User: A tyrosine sits in a loop beside a proline on my target, a YjbF family lipoprotein from Vibrio. How does my 68-residue minibinder meet that site?

Target: MTYNVHALFIAAFITFSTGCTQRFADTNETLKEAFWGFEDVNLNKETIEKIPYASSYFKINDGPQIFMVLAFVEKNPQSGKTQHKWLSSDKAMIVTEEGRVIRTYNLPEANLAGKLSTDNLIHFNTPQYHWTSLYDWQPEYQYNHQAKVTTESVATIQLNSVMWSQKVKIWQEYISFEKLDKTMQSTFWVDNNGNILKSAQWVIPGQLFIEQEILKPFKG

Starting binder: SKEEYYEILEERFDENGIDIDDFSEDAVEDMKEVFIDIIEEENPDLSREEIEERADLNVHLFILKKAQ

Folding the sequences together gives this model.
């Protein structure tokens, strides 16, 4: 079999042009095909340990479990906090800030375009806490949706992963969009140090639900 | 094709003495240098920072594909 070396270079560069944020914003995918495939990705512990990145399993809506790596860690210029940019083999990107999804790219049905909170100090150290968030999402140019958010601790359990076993506190997050007459609920599994090890987040009401399980945490 | 692309990359890595089943930091850095060379040759006007970002992204995607 003969290969054209220029075809390889062209294909590589077309796929991976300038800056990850700009590239992901410019990327289009056909929604006619199944984006994720049908099968859960399950890697053994040895494989996960060999991969030199922080990593997580994700599930998007009713899709299969996918494997994502922490490809980029950058400072958020708006919040001053660290953004964790998780990348899949399908070039989807999920951006988290202290374990909460704040932006997504290249998901097949809907994407969170932005999320800003009035209180950047999100705490899992009080029984109940309140703040306001402003959401932008797509499709259909959904901008400036204001939500009131309340959190509470609901249980303590033992949580197991292929990589670890740990006692965690379960926190519920109740999100209300008063002008849309919509509510949604997210769950966080938090260790004794305040780290989110697992989450199940409604990100766009009725349209985007994202589950995450940390496999290897960022050690930065 | 996508399969041909990965076959060519694996052959290129093998020619450079890179074990594509070795996910060590040294192997990852060697892979990055191969991508830097490719990107720099094809895009002489990019800044070094842009070249390295693209190289990192390509290494991440290759490893994601290979691990699955």
């Amino acid at each position: 079999m003969t290969y054209n070396v220029h075809a390889l270079f062209i294909a590589a560069f077309i796929t991976f042009s300038t800056g990850c944020t700009q590239r992901f914003a410019d990327t289009n995918e056909t929604l006619k095909e199944a984006f994720w495939g049908f099968e859960d990705v399950n890697l053994n512990k040895e494989t996960i340990e060999k991969i030199p990145y922080a990593s997580s399993y994700f599930k998007i809506n009713d899709g299969p479990q996918i494997f994502m790596v922490l490809a980029f860690v950058e400072k958020n210029p708006q919040s001053g906090k660290t953004q964790h940019k998780w990348l899949s083999s399908d070039k989807a990107m999920i951006v988290t800030e202290e374990g909460r999804v704040i932006r997504t790219y290249n998901l097949p049905e809907a994407n969170l375009a932005g999320k800003l909170s009035t209180d950047n100090l999100i705490h899992f150290n009080t029984p109940q806490y309140h703040w306001t968030s402003l959401y932008d999402w797509q499709p259909e140019y959904q901008y400036n949706h204001q939500a009131k958010v309340t959190t509470e601790s609901v249980a303590t359990i033992q949580l197991n992963s292929v990589m670890w076993s740990q006692k965690v506190k379960i926190w519920q997050e109740y999100i209300s969009f008063e002008k849309l007459d919509k509510t949604m609920q997210s769950t966080f599994w938090v260790d004794n140090n305040g780290n989110i090890l697992k989450s199940a987040q409604w990100v766009i009401p009725g349209q985007l639900f994202i589950e995450q399980e940390i496999l290897k945490p960022f050690k930065g | 094709s996508k399969e041909e692309y990965y076959e060519i990359l694996e052959e290129r890595f093998d020619e450079n003495g890179i074990d594509i089943d070795d996910f060590s930091e040294d192997a990852v850095e060697d892979m990055k240098e191969v991508f830097i060379d490719i990107i720099e040759e094809e895009n002489p006007d990019l800044s070094r920072e842009e070249i390295e970002e693209r190289a990192d992204l390509n290494v991440h995607l290759f490893i994601l594909k290979k691990a699955q």

Model: That tyrosine, target Y53, touches H60 and I63 of the binder's third helix. Along the same helix, L57, L61 and L64 lie against target strand residues including F67, V69, F72 and L87. Binder F23, in a loop, rests on target K50, I51 and P52. All structures and binding effects here are computed rather than measured, and may be mistaken.

User: Binder I39, in the second helix, has no lasting target contact. Would I39M strengthen the grip?

Model: No, it is predicted to weaken it. The design has no reliable placement on the target, so contacts cannot explain why. The starting binder remains the template, the best design so far, on which each mutation is made.

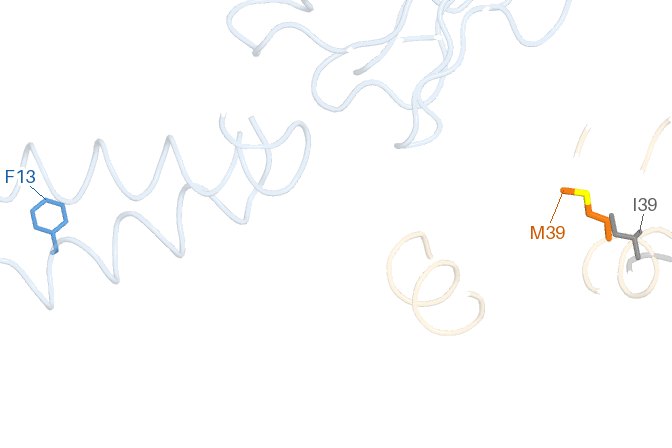
I39M near target F13, with the old side chain gray, the new one orange and target residues blue. Each close-up shows one of several predicted models, with close polar atoms joined by dashes; the text follows the consensus of the predictions, so the two can differ.

User: What is the net effect of I39Y at that same position?

Model: A large predicted loss, again without a dependable binding arrangement. Since both methionine and tyrosine fare worse, isoleucine's branched shape may suit the binder's own packing.

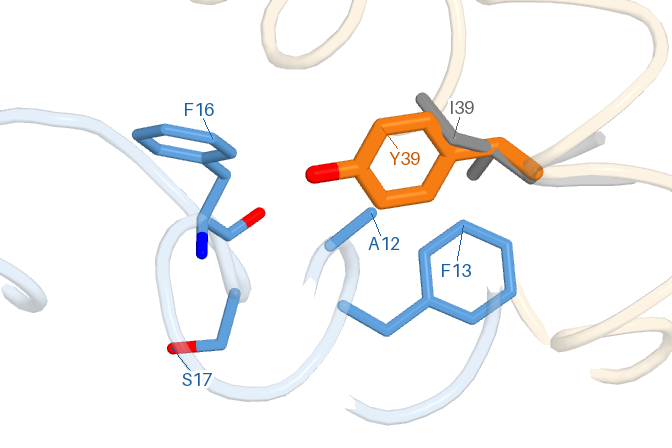
I39Y laid onto the earlier design's pose, with target A12, F13, F16 and S17.

User: Nearby, binder E41 also lacks a steady partner. After E41W, is binding more or less avid?

Model: Apparently neither, in the prediction. Tryptophan finds no partner either, and binder R54 loses its contact with target T18. A large side chain probably adds little without a surface to cover.

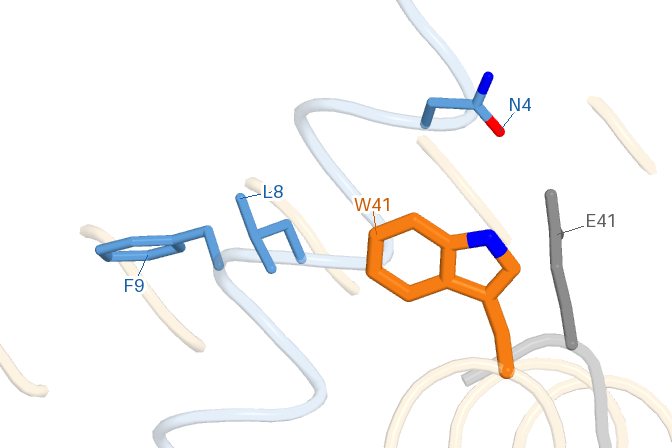
E41W with target N4, L8 and F9.

User: Binder L64 nestles among target F67, V69, L87, S88 and S89. What happens if we go with L64Y?

Model: Predicted binding gets much weaker, and the binder can no longer be placed with confidence. Leucine seems to fit this largely nonpolar patch, where tyrosine would need room for a rigid ring and a partner for its hydroxyl.

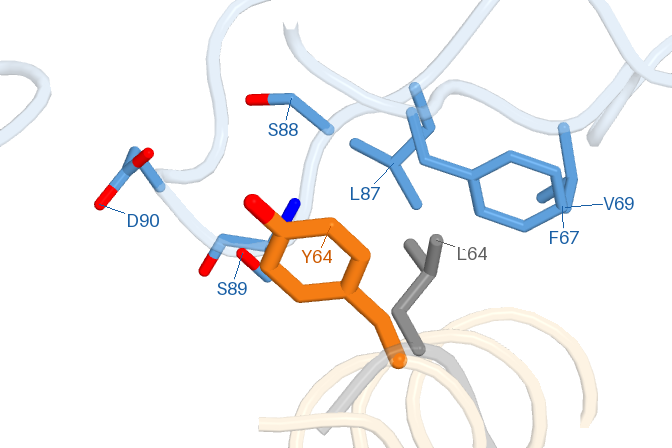
L64Y laid onto the earlier design's pose, with target F67, V69, L87, S88, S89 and D90.

User: Binder F23 lies against target K50, I51 and P52. Where does F23W stand relative to the template?

Model: Ahead in predicted binding, so it becomes the template. W23 keeps the same partners, while binder D21 gains a backbone hydrogen bond to target K50 and binder I63 reaches target P52. The broader ring probably covers the proline and the lysine's carbon chain better, settling its neighbors too.

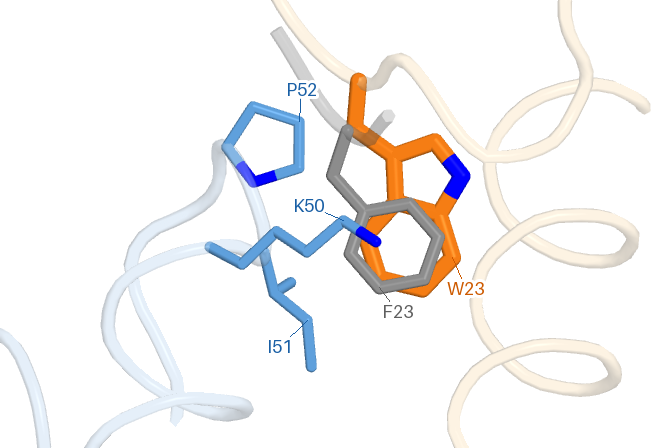
F23W with target K50, I51 and P52.

User: In this template, I38 in the binder's second helix touches target I10, A11 and I14. Would I38G tighten the hold?

Model: No, the modelled hold is far weaker. Glycine keeps none of those contacts and the binder shifts, with its I8 leaving target H6 and I10, and its I39 leaving target I14. Glycine removes nonpolar surface and likely loosens the helix as well.

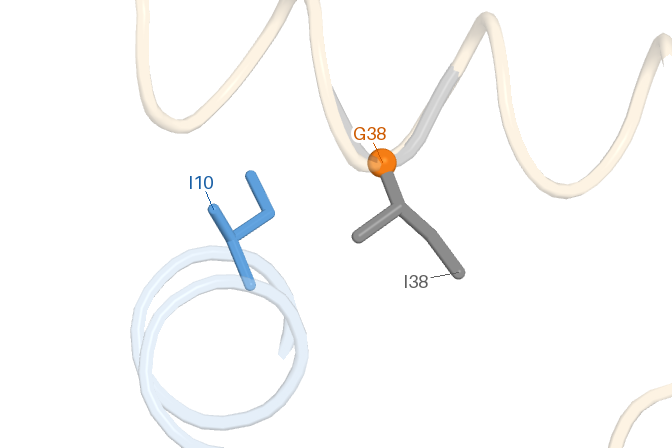
I38G with target I10, the old binder laid onto the new pose.

User: Binder K2, in the first helix, has no consistent target contact. What is the net effect of K2E?

Model: A predicted gain, and the template now carries K2E+F23W. E2 lies against target F13. Glutamate is no obvious partner for phenylalanine, so the benefit may instead come from negative charge stabilizing the start of a helix.

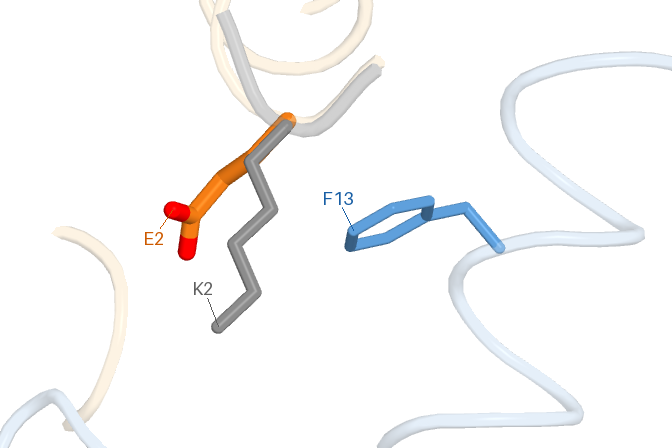
K2E with target F13.

User: Binder D56, in the third helix, only grazes target F72. Is binding more or less avid after D56L?

Model: Less avid, the prediction suggests. Leucine does settle against F72, and binder R12 gains target Y3, but binder R54 and I63 lose target T18 and P52, respectively. A closer fit at one spot may disturb the helix's seating elsewhere. D56 stays.

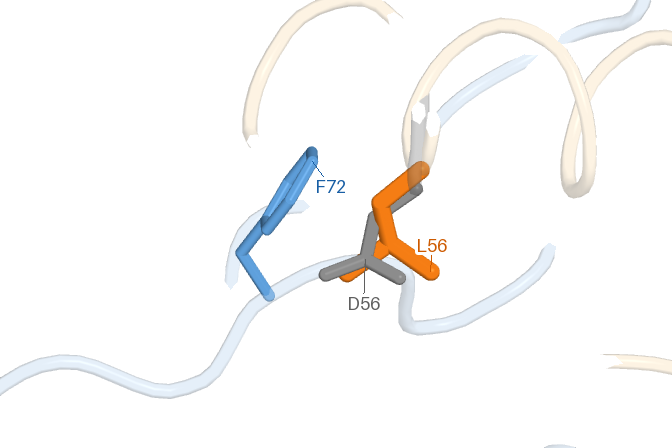
D56L with target F72.

User: Binder N16, in the first helix, makes no stable target contact. What happens with N16H?

Model: Very little; computed binding is roughly unchanged. Histidine does not engage the target either, and binder R54 loses target T18 at no evident cost. The template keeps N16.

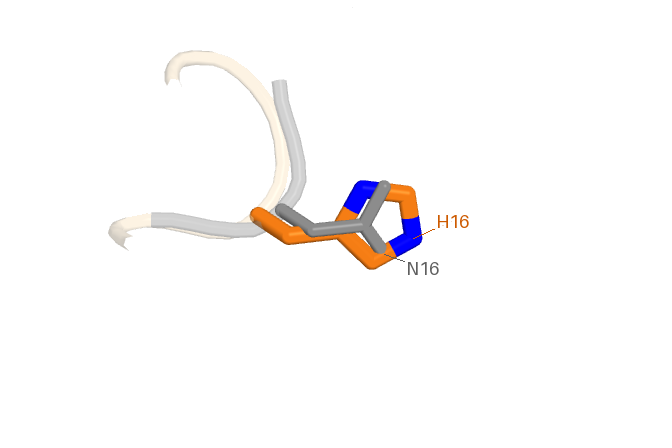
N16H, with no target residue close enough to draw.

User: Binder D21, in a loop, has that backbone hydrogen bond to target K50. Where does D21W stand?

Model: Level with the template in the prediction, so it is not kept. The bond persists, presumably because it does not depend on the side chain. Elsewhere, binder Y5 loses target F9.

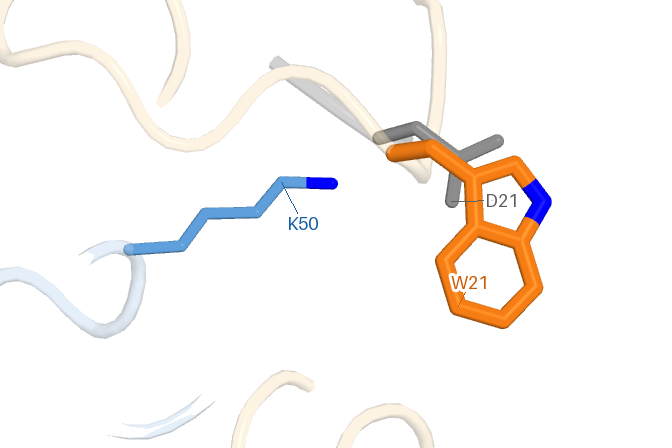
D21W with target K50.

User: Binder E4, in the first helix, rests against target F9. Would E4D strengthen the grip?

Model: No, predicted binding stays about where it is, and E4 remains. The shorter aspartate loses F9, which suggests that contact contributes little.

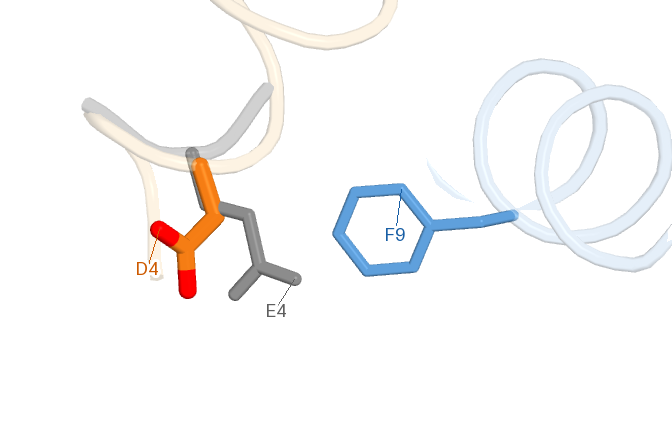
E4D with target F9.

User: Binder E11, on the same helix, just brushes target H6. What is the net result of E11D?

Model: No net effect is predicted, so the template is unchanged. Aspartate keeps the charge but gives up the contact, which is probably too marginal to matter.

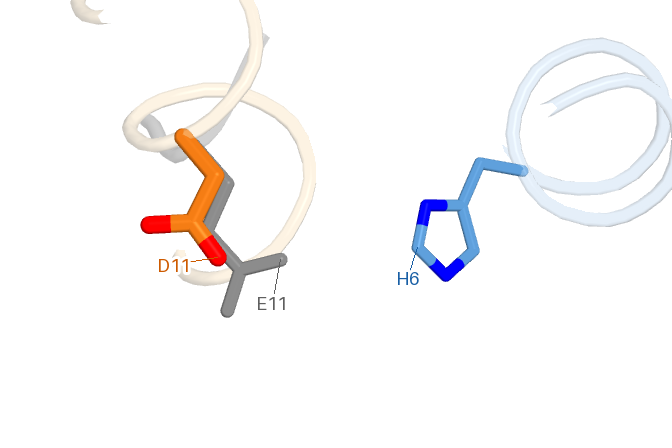
E11D with target H6.

User: Binder H60 touches target Y53, A71 and F72, with hydrogen bonds to Y53 and the backbone of A71. After H60A, is binding more or less avid?

Model: More avid, by the prediction, and H60A joins the template. Alanine still touches Y53 and has a backbone hydrogen bond to it. Binder V28 gains target P52, while binder E4, Y5 and I8 lose target F9, I10 and H6, respectively. A small side chain may let the binder sit closer to the tyrosine's loop, and histidine's hydrogen bonds may not repay the cost of burying a polar ring.

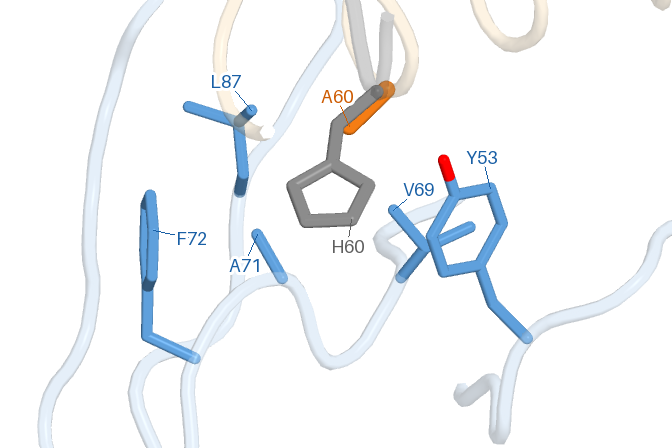
H60A with target Y53, V69, A71, F72 and L87.

User: Binder E42, in the second helix, has no regular target partner. What happens if we choose E42D?

Model: Expected binding hardly changes, so E42 stays. The binder shifts on the target, but aspartate finds no partner either, and the contacts do not explain the movement.

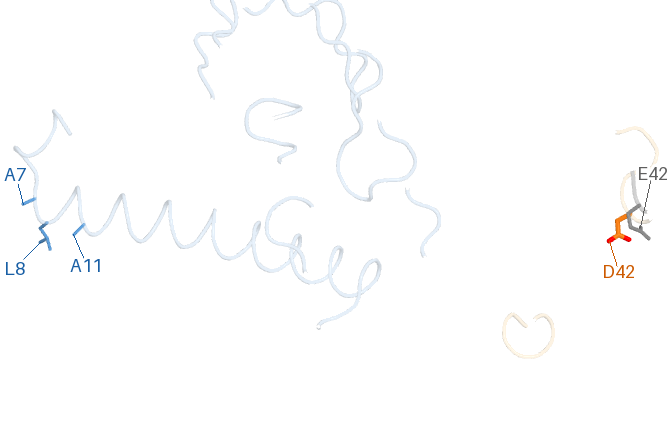
E42D with target A7, L8 and A11.

User: Binder A60 now touches target Y53 and has a backbone hydrogen bond to it. Where does A60F stand against the template?

Model: Far behind in predicted binding. Phenylalanine touches target Y53, A71 and F72, but the hydrogen bond goes and the binder shifts. Binder V28 loses target P52, and binder E53 moves away from target F72 and the like-charged E74. With alanine ahead of both histidine and phenylalanine, bulk looks like the problem here, whether polar or not.

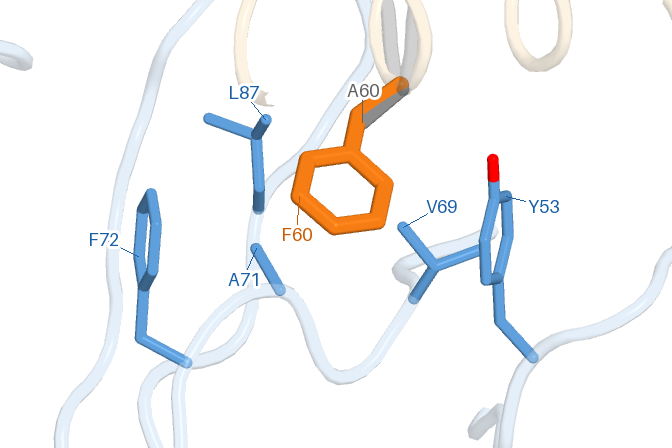
A60F with target Y53, V69, A71, F72 and L87, the old binder laid onto the new pose.

User: Back at binder E42, with no steady partner, what is the net effect of E42Q?

Model: Essentially none is predicted, and the template stands. Glutamine also stays unengaged, so neither charge nor a small change in length seems important here.

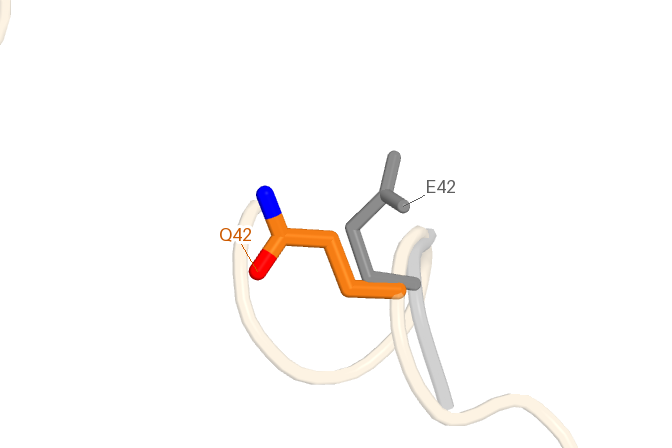
E42Q, the old binder laid onto the new pose, with no target residue close enough to draw.

User: Binder E41 still has no lasting contact. Is binding more or less avid after E41K?

Model: Apparently neither; modelled binding looks unchanged, and E41 stays. Lysine makes no lasting contact either. Tolerance of both tryptophan and a reversed charge suggests this position faces solvent.

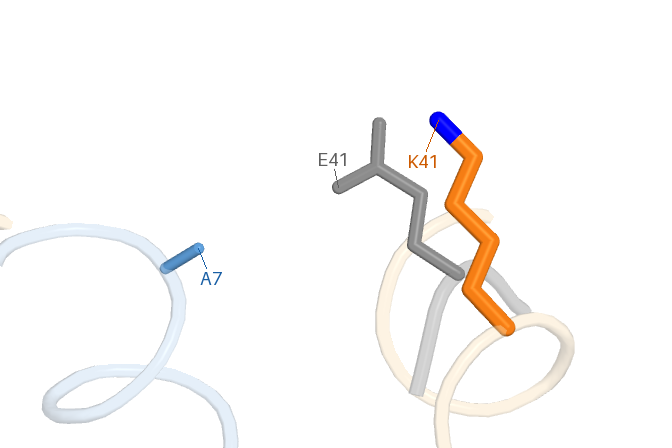
E41K with target A7.

User: Which design comes out best overall?

Model: K2E+F23W+H60A, which is predicted to bind far better than the starting binder and has a confidently modelled interface.

Its sequence: SEEEYYEILEERFDENGIDIDDWSEDAVEDMKEVFIDIIEEENPDLSREEIEERADLNVALFILKKAQ

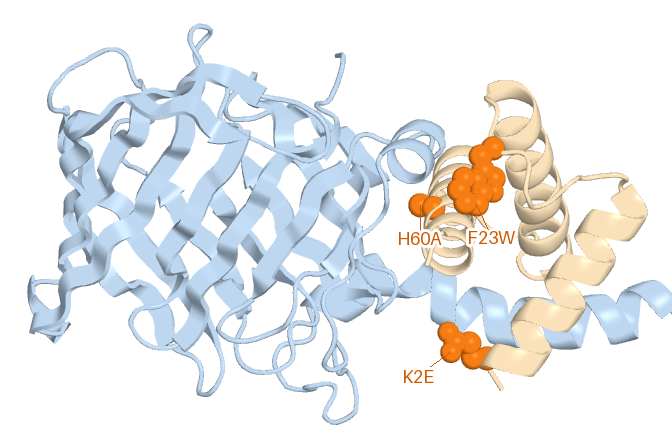
The whole final complex, target pale blue and binder pale orange, with the side chains of K2E+F23W+H60A as orange spheres.

User: What does this target want from a binder?

Model: The predictions favor a nonpolar helix face laid across the target's strands. Binder L57 meets target F72 and L87, binder L61 meets L87 and K91, and binder L64 sits among F67, V69, L87, S88 and S89. Of these leucines, only L64 is tested by mutation, and it is strongly preferred to tyrosine.

Around target K50 to Y53, they favor a broad aromatic ring at binder position 23 and a small side chain at 60, supported by binder V28, I63 and A67 and a backbone hydrogen bond from position 21. Away from that core, glutamate is preferred to lysine at binder position 2, although its contact with target F13 is absent from the final interface.

They argue against bulky rings at binder positions 60 and 64, leucine at 56, glycine at 38, and methionine or tyrosine at 39. The mutations at 4, 11, 16, 21, 41 and 42 make little predicted difference. Above all, the predictions favor matching size to the spot: more surface against the target's proline, and less beside its tyrosine.